The target is the type 1 fimbrial protein of Salmonella enterica.

Target sequence: MMKKFVAGKGAAGLILAGLMVSSGAMAAAGDVVTGGSGTVKINVPLVTSTCTVTVPTEVNFGPINKNDLKPGDYLYKDFDITFSHCAGKTVQMATIDSAGGGRTNPDVLGNFNFPSDVSDSIKYFIQVNNPGGEITGGEVFFAGKTFNMSGQKPLIITPGDDDYKLSSTVTIRVTSREGLENVDSLSGSFTYNITYM

Starting nanobody, numbered sequentially along the chain: QVQLVESGGGSVQAGGSLRLSCAASGVTDSIYEMGWFRQAPGKQREFVAAINIKLGKKYYADSVKGRFTITRDNAKNTMYLQMDSLKPEDTAVYYCNADLDLGGFDFRNYWGQGTQVTVSS

Backbone model:
Amino acid sequence: MMKKFVAGKGAAGLILAGLMVSSGAMAAAGDVVTGGSGTVKINVPLVTSTCTVTVPTEVNFGPINKNDLKPGDYLYKDFDITFSHCAGKTVQMATIDSAGGGRTNPDVLGNFNFPSDVSDSIKYFIQVNNPGGEITGGEVFFAGKTFNMSGQKPLIITPGDDDYKLSSTVTIRVTSREGLENVDSLSGSFTYNITYM
Amino acid sequence: QVQLVESGGGSVQAGGSLRLSCAASGVTDSIYEMGWFRQAPGKQREFVAAINIKLGKKYYADSVKGRFTITRDNAKNTMYLQMDSLKPEDTAVYYCNADLDLGGFDFRNYWGQGTQVTVSS
């Protein structure tokens, strides 16, 4: 660090008067240290966030050995529907099994693409885990709220926080293995429509 | 064809503990899920906790999570609710509930008679 001698008496007079003599100048009190002055910009972006829902496009059970399926079996997988910036907004979610669900009492069952299932033996249903004050509507079945799969009785959802998860479980109920001999996979689907109330 | 009998209710000071029992009899092999609900005067019945026997899963309402524990004794067909760190807000009649899957997607639901829990401050 090299210190320059700077004469402070009338800038032109003192500086030009041959006080340009020293290469060994010392820092004077009040001199700015090299890099010792500048501006720090403080940025605070302000935005308006929109209520957004994220629904998984699929739930995968992974490979299941057909020989391990037994009449009476239940298989399940958890999934979440995520609400962002929806605190205090009330929405309804109507759900429809794509194969024409709601064919049993109550209308909670969904179907698989299983044309050889002449005994109507393998179905799914979806439950809300921990139904609380944020969730009304739906079917009151299996200790809580269950999805109606016919497009009726939508779930009514009022998230309490801007980050809210509707935690859900899809369960497969197996009553028979009949018709699975030449089936390589079971697939089902439901459609959903989430709208403001 | 299932009968549910609750016991273990009573009065306790805030911060205390109680253990509720629900004994099931009848066609108990078809029980899919058992649970506890509660109802305070002038309020709707609300979910407390459940144990899904077929899936091996337990569920708790947010208001009781970390304080209440649901368990089941398979040999006795009895469900328990251990209630710790009780608050006056937990004062209610507690009801046992069982959901049955009778096969062929014939689902039935049964309720017990209820047991009173009173938590004084």

All structures and binding effects described here are predicted by computation, not measured in a laboratory.

The first step is K57->R, in the binder's CDR2, and its predicted interface is likely better than that of the parent, the best design so far. Both side chains lie against target Y76 and form a salt bridge with target D78, although arginine lacks lysine's hydrogen bond to T169. Binder E33, D99 and F107 also gain contacts with target F142, F141 and V108, respectively. Arginine's flat, charged tip may suit a site that offers both a ring and an acid. The replacement is carried forward.

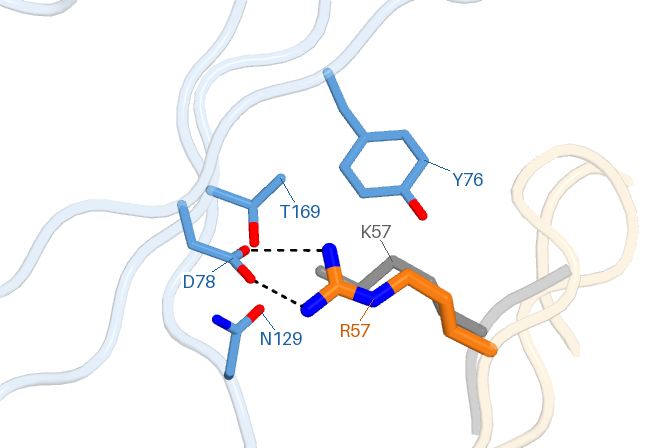
K57->R beside target Y76, D78 and T169, with the old side chain gray, the new one orange and target residues blue. In every panel, a dashed line is a polar contact in that particular model; the discussion ignores those that don't recur across predictions.

With F107->I in CDR3, the target is predicted to be engaged far worse than by the parent. Phenylalanine rests on target V108, L109, F125 and F141. Isoleucine keeps only F141 of these, meeting P106 and F142 instead. A shorter, branched side chain probably cannot cover this hydrophobic patch as the ring does, and F107 stays.

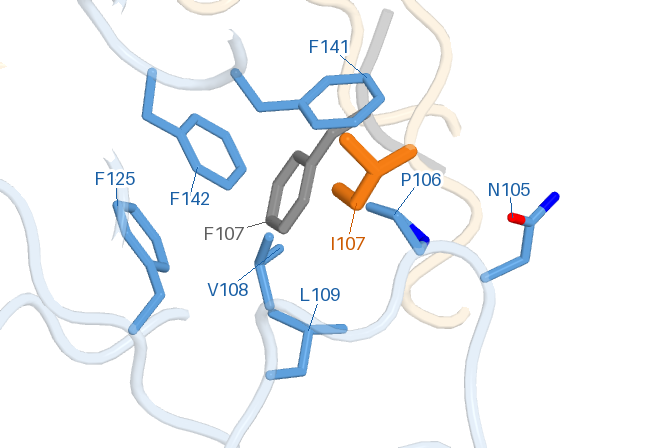
F107->I with target P106, V108, L109, F125, F141 and F142.

Y32->W + N97->I + F105->V is a predicted loss for binding. In CDR1, tryptophan keeps the tyrosine's contacts with target Y74 and F125. In CDR3, N97 only grazes target F142, and isoleucine finds no lasting partner. Binder F105 spans target L109, S121, I122, K123, R173 and T175, whereas valine reaches only T104. That lost packing is a plausible cause, though the replacements are not separated. None is kept.

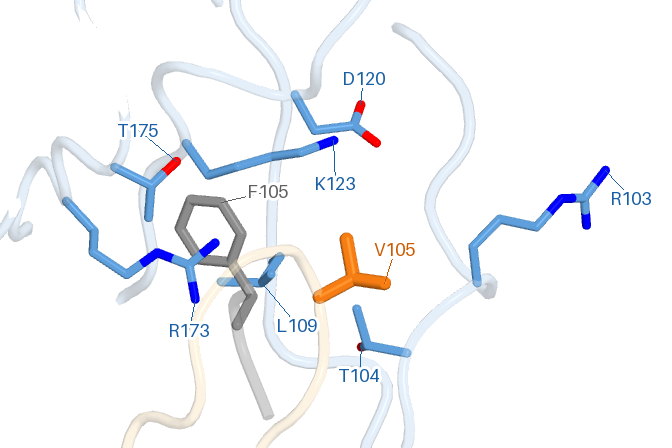
F105->V with target T104, L109, K123, R173 and T175.

The predicted interface for Y59->D + D99->E + F105->M is likely far worse than the parent's. In the parent, Y59 of CDR2 lies against target N129 and N130, D99 of CDR3 touches F141 and F142 and hydrogen-bonds to the F142 backbone, and F105 fills its broad site. The variant has no reliable docked position, so its contacts cannot be read. Losing two rings at once may contribute. The parent stands.

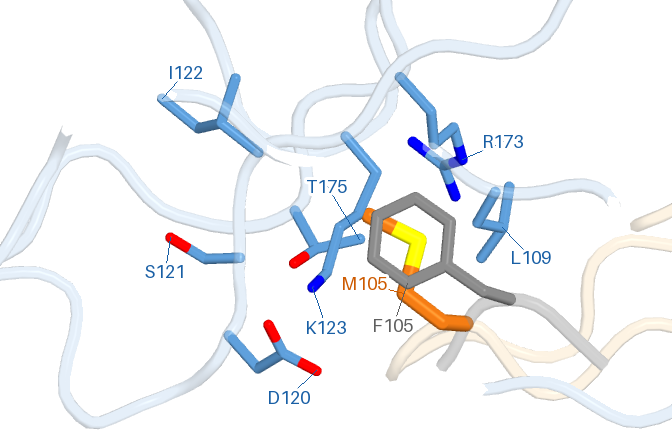
F105->M with target L109, S121, I122, K123, R173 and T175.

With E33->D + D101->E + F105->Y, the target is engaged about as well as by the parent, according to the prediction. In CDR1, aspartate keeps the contact with target F142 and adds a hydrogen bond to the A143 backbone. In CDR3, glutamate preserves D101's hydrogen bond to target Y74 and salt bridge with R173. Tyrosine occupies the F105 site and adds backbone hydrogen bonds to target residues 120 to 123 and R173. Binder F107, however, loses target V108 and L109. These conservative replacements seem tolerated together, but extra hydrogen bonds bring no net gain, and the set is not adopted.

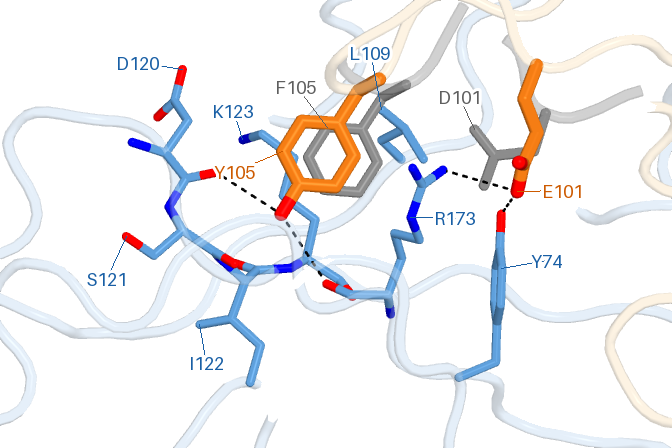
F105->Y + D101->E with target Y74, D120, S121, I122, K123 and R173.

F107->W counts as a heavy loss for predicted binding. Tryptophan retains target L109, F125 and F141 and exchanges V108 for F142. Elsewhere, binder Y32, F47 and Y59 lose their contacts with target F125, P131 and N129, respectively, so the larger ring may shift the binder. Since isoleucine also fares badly, the site appears to need phenylalanine's particular size and shape, and F107 remains.

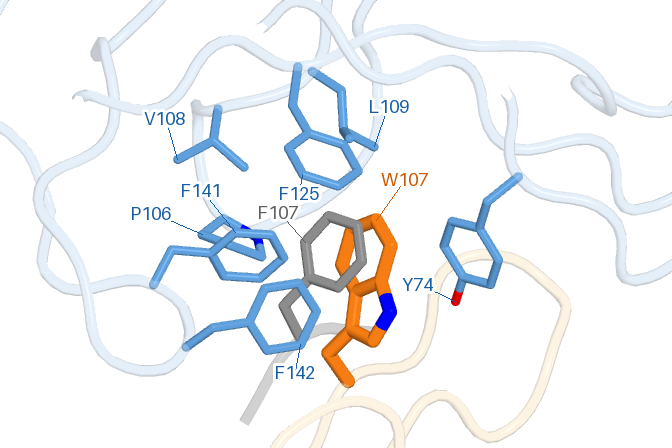
F107->W with target V108, L109, F125, F141 and F142.

For Y59->E + D99->I + D101->K, the modelled interface is likely much poorer than the parent's. No dependable placement emerges. The variant removes the ring beside target N129 and N130 and the acid beside F141 and F142, and it puts a positive charge where D101 pairs with target R173. Repulsion there is plausible, but no single replacement can be blamed. The parent is unchanged.

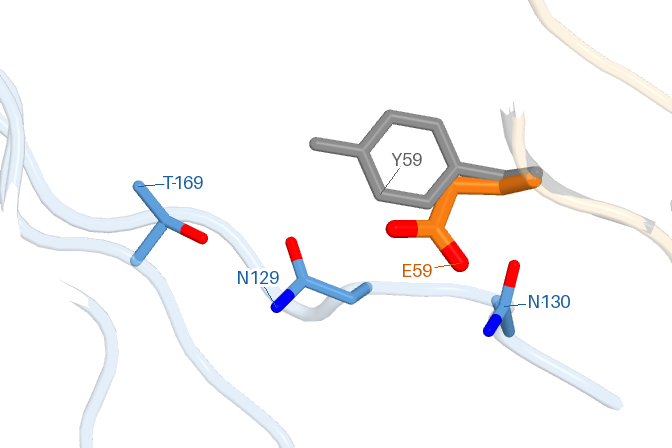
Y59->E, laid onto the parent's pose, with target N129, N130 and T169.

With N52->T + D99->I + N109->Q, the model has the target engaged far better than by the parent. Neither residue at CDR2 position 52 makes a stable contact. Isoleucine at 99 gives up the backbone hydrogen bond but offers a nonpolar surface to target F141 and F142, which should suit those rings better than an acid. At CDR3 position 109, asparagine only brushes target V140 and F142, while glutamine hydrogen-bonds to the V140 backbone and lies against F141. Binder framework residues F37 and F47 gain target V140 and G144, and binder K54 bonds to the target G72 backbone. This step cannot divide the credit, and all three replacements enter the new parent.

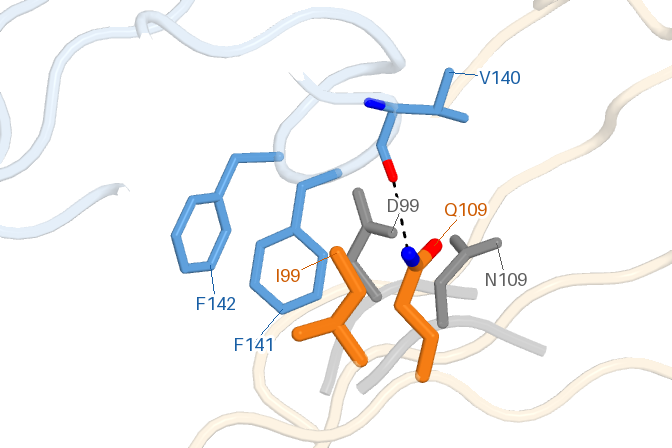
D99->I + N109->Q with target V140, F141 and F142.

R57->N is expected to be a large setback for binding. In this parent, arginine lies on target Y76, pairs with D78 and hydrogen-bonds to T169. With asparagine, the binder cannot be placed with confidence. A short, neutral side chain cannot form the salt bridge, which may explain the result. R57 is retained.

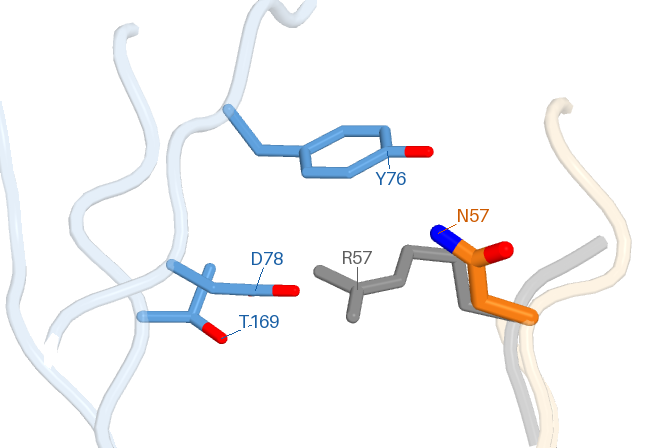
R57->N, laid onto the parent's pose, with target Y76, D78 and T169.

The computed interface for R57->W is likely far worse than the parent's. Again no trustworthy pose is found. Tryptophan could in principle stack on target Y76, but it has no charge for D78. The results for lysine, arginine, asparagine and tryptophan together suggest a need for a long, positive side chain, and arginine stays.

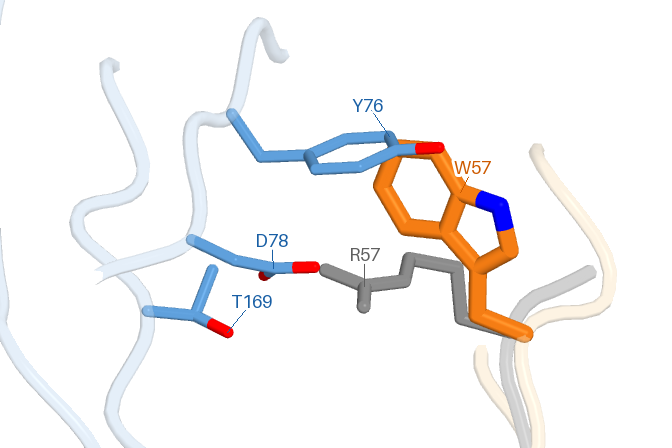
R57->W, laid onto the parent's pose, with target Y76, D78 and T169.

With F105->R, predicted engagement of the target falls far below the parent's. Phenylalanine nestles among target L109, residues 120 to 123, R173 and T175, while the arginine variant has no well-defined pose. It removes the ring and would bring a positive charge near target K123 and R173, either of which could be costly. The replacement is dropped.

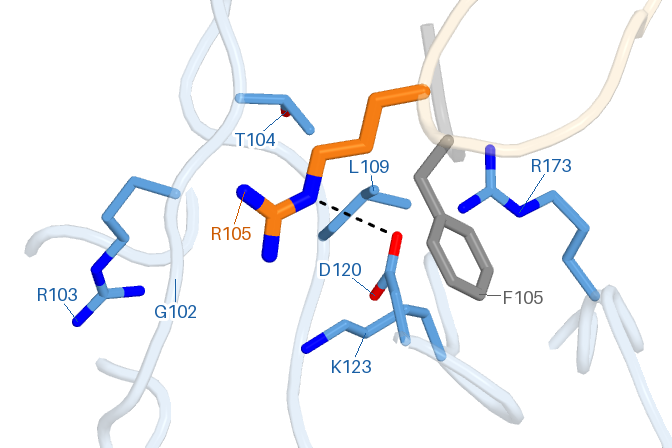
F105->R with target L109, D120, K123 and R173.

L55->Y, in CDR2, is roughly neutral for predicted binding. Like leucine, tyrosine rests on target Y74 and Y76, and it adds a hydrogen bond to the Y74 backbone. Binder Y32 gains a bond to target Y76, but binder K54 loses target G72 and Y74, and R57 loses its bond to T169. Gains and losses may cancel. The parent keeps leucine.

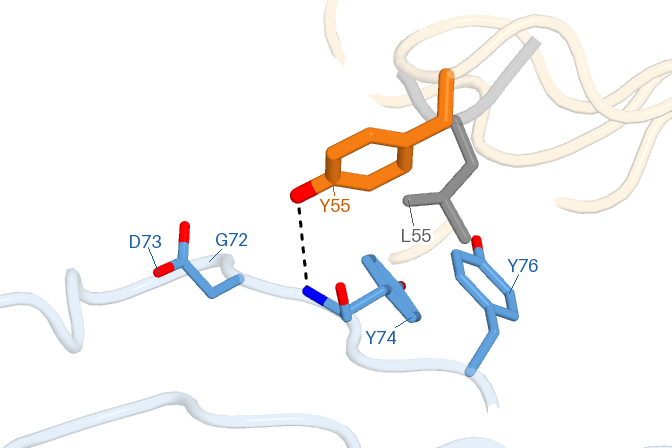
L55->Y with target G72, Y74 and Y76.

The modelled interface with I99->V is likely worse than the parent's. Both residues touch target F141 and F142, so the contacts alone do not explain the difference. Valine, one carbon smaller, may fill the space less completely. I99 stays.

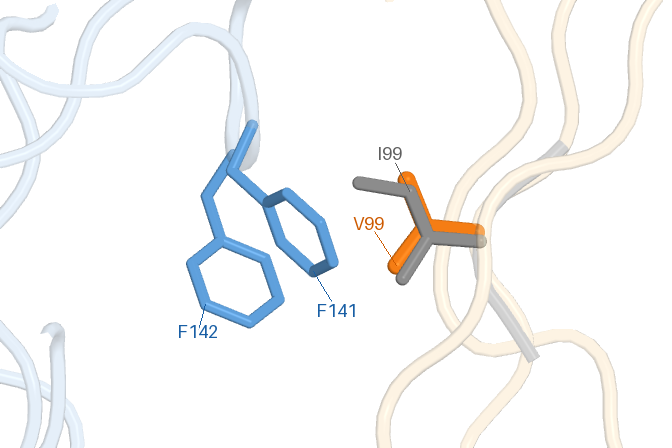
I99->V with target F141 and F142.

With Y32->V + F105->E + F107->P, the target is expected to be engaged much less well than by the parent. Valine keeps target Y74 but loses F125 and F142. Glutamate leaves the broad F105 site and only skims target R173. Proline retains F141 but not Y74, L109 or F142. Removing three rings strips away much of the packing, though their separate costs are unknown. The set is discarded.

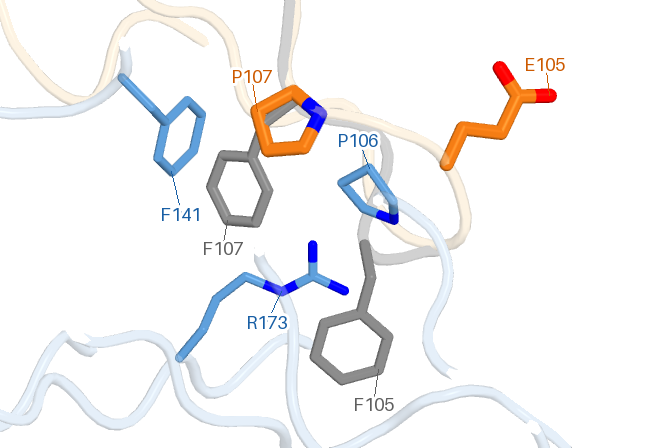
F105->E + F107->P with target P106, F141 and R173, the parent laid onto the new pose.

Q109->N is a major loss for predicted binding. Asparagine still touches target F141 but loses the hydrogen bond to the V140 backbone, presumably because it is one methylene too short. This reversion isolates position 109 and shows that the parent's advantage depends on glutamine, which is kept.

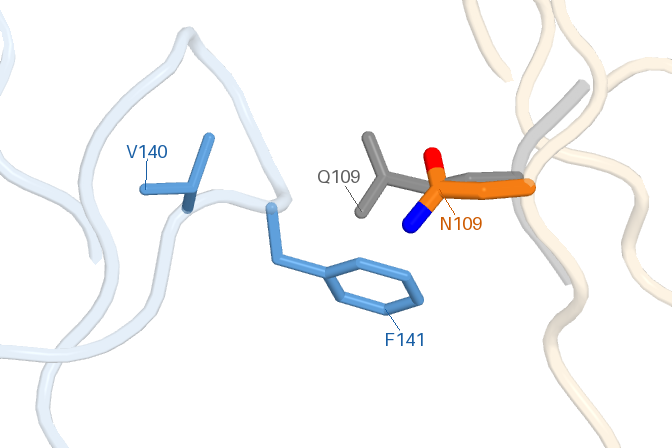
Q109->N with target V140 and F141.

The best design overall carries N52->T + K57->R + D99->I + N109->Q. It is predicted to bind far better than the starting nanobody, with a confidently modelled interface.

Final sequence: QVQLVESGGGSVQAGGSLRLSCAASGVTDSIYEMGWFRQAPGKQREFVAAITIKLGRKYYADSVKGRFTITRDNAKNTMYLQMDSLKPEDTAVYYCNAILDLGGFDFRQYWGQGTQVTVSS

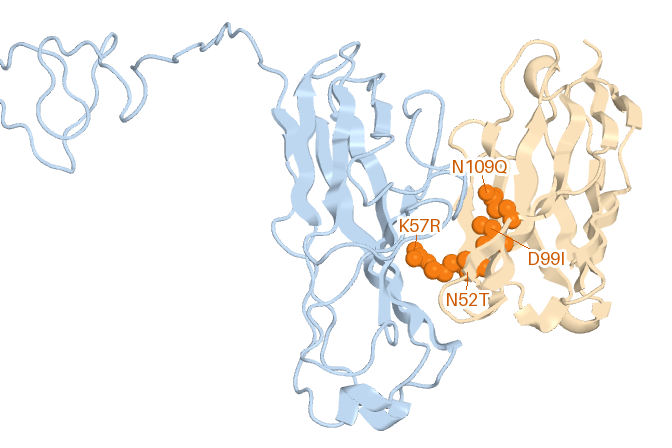
The final complex, with the target pale blue, the binder pale orange and the side chains that differ from the start as orange spheres.

For this target, the predictions favor close nonpolar packing supported by a few well-placed polar contacts. Around target F141 and F142, they prefer phenylalanine at binder position 107, isoleucine over valine at 99, and glutamine at 109 to reach the V140 backbone. Binder position 105 appears to want an aromatic ring between target L109, K123 and R173, and position 57 a long positive side chain, best arginine, for target Y76 and D78. Binder position 55 accepts leucine or tyrosine. The rings at binder 32 and 59 and the acid at 101, opposite target R173, also carry contacts, although they are changed only in combinations. The predictions argue against neutral residues at 57, arginine at 105, isoleucine or tryptophan at 107, and shorter side chains at 99 or 109.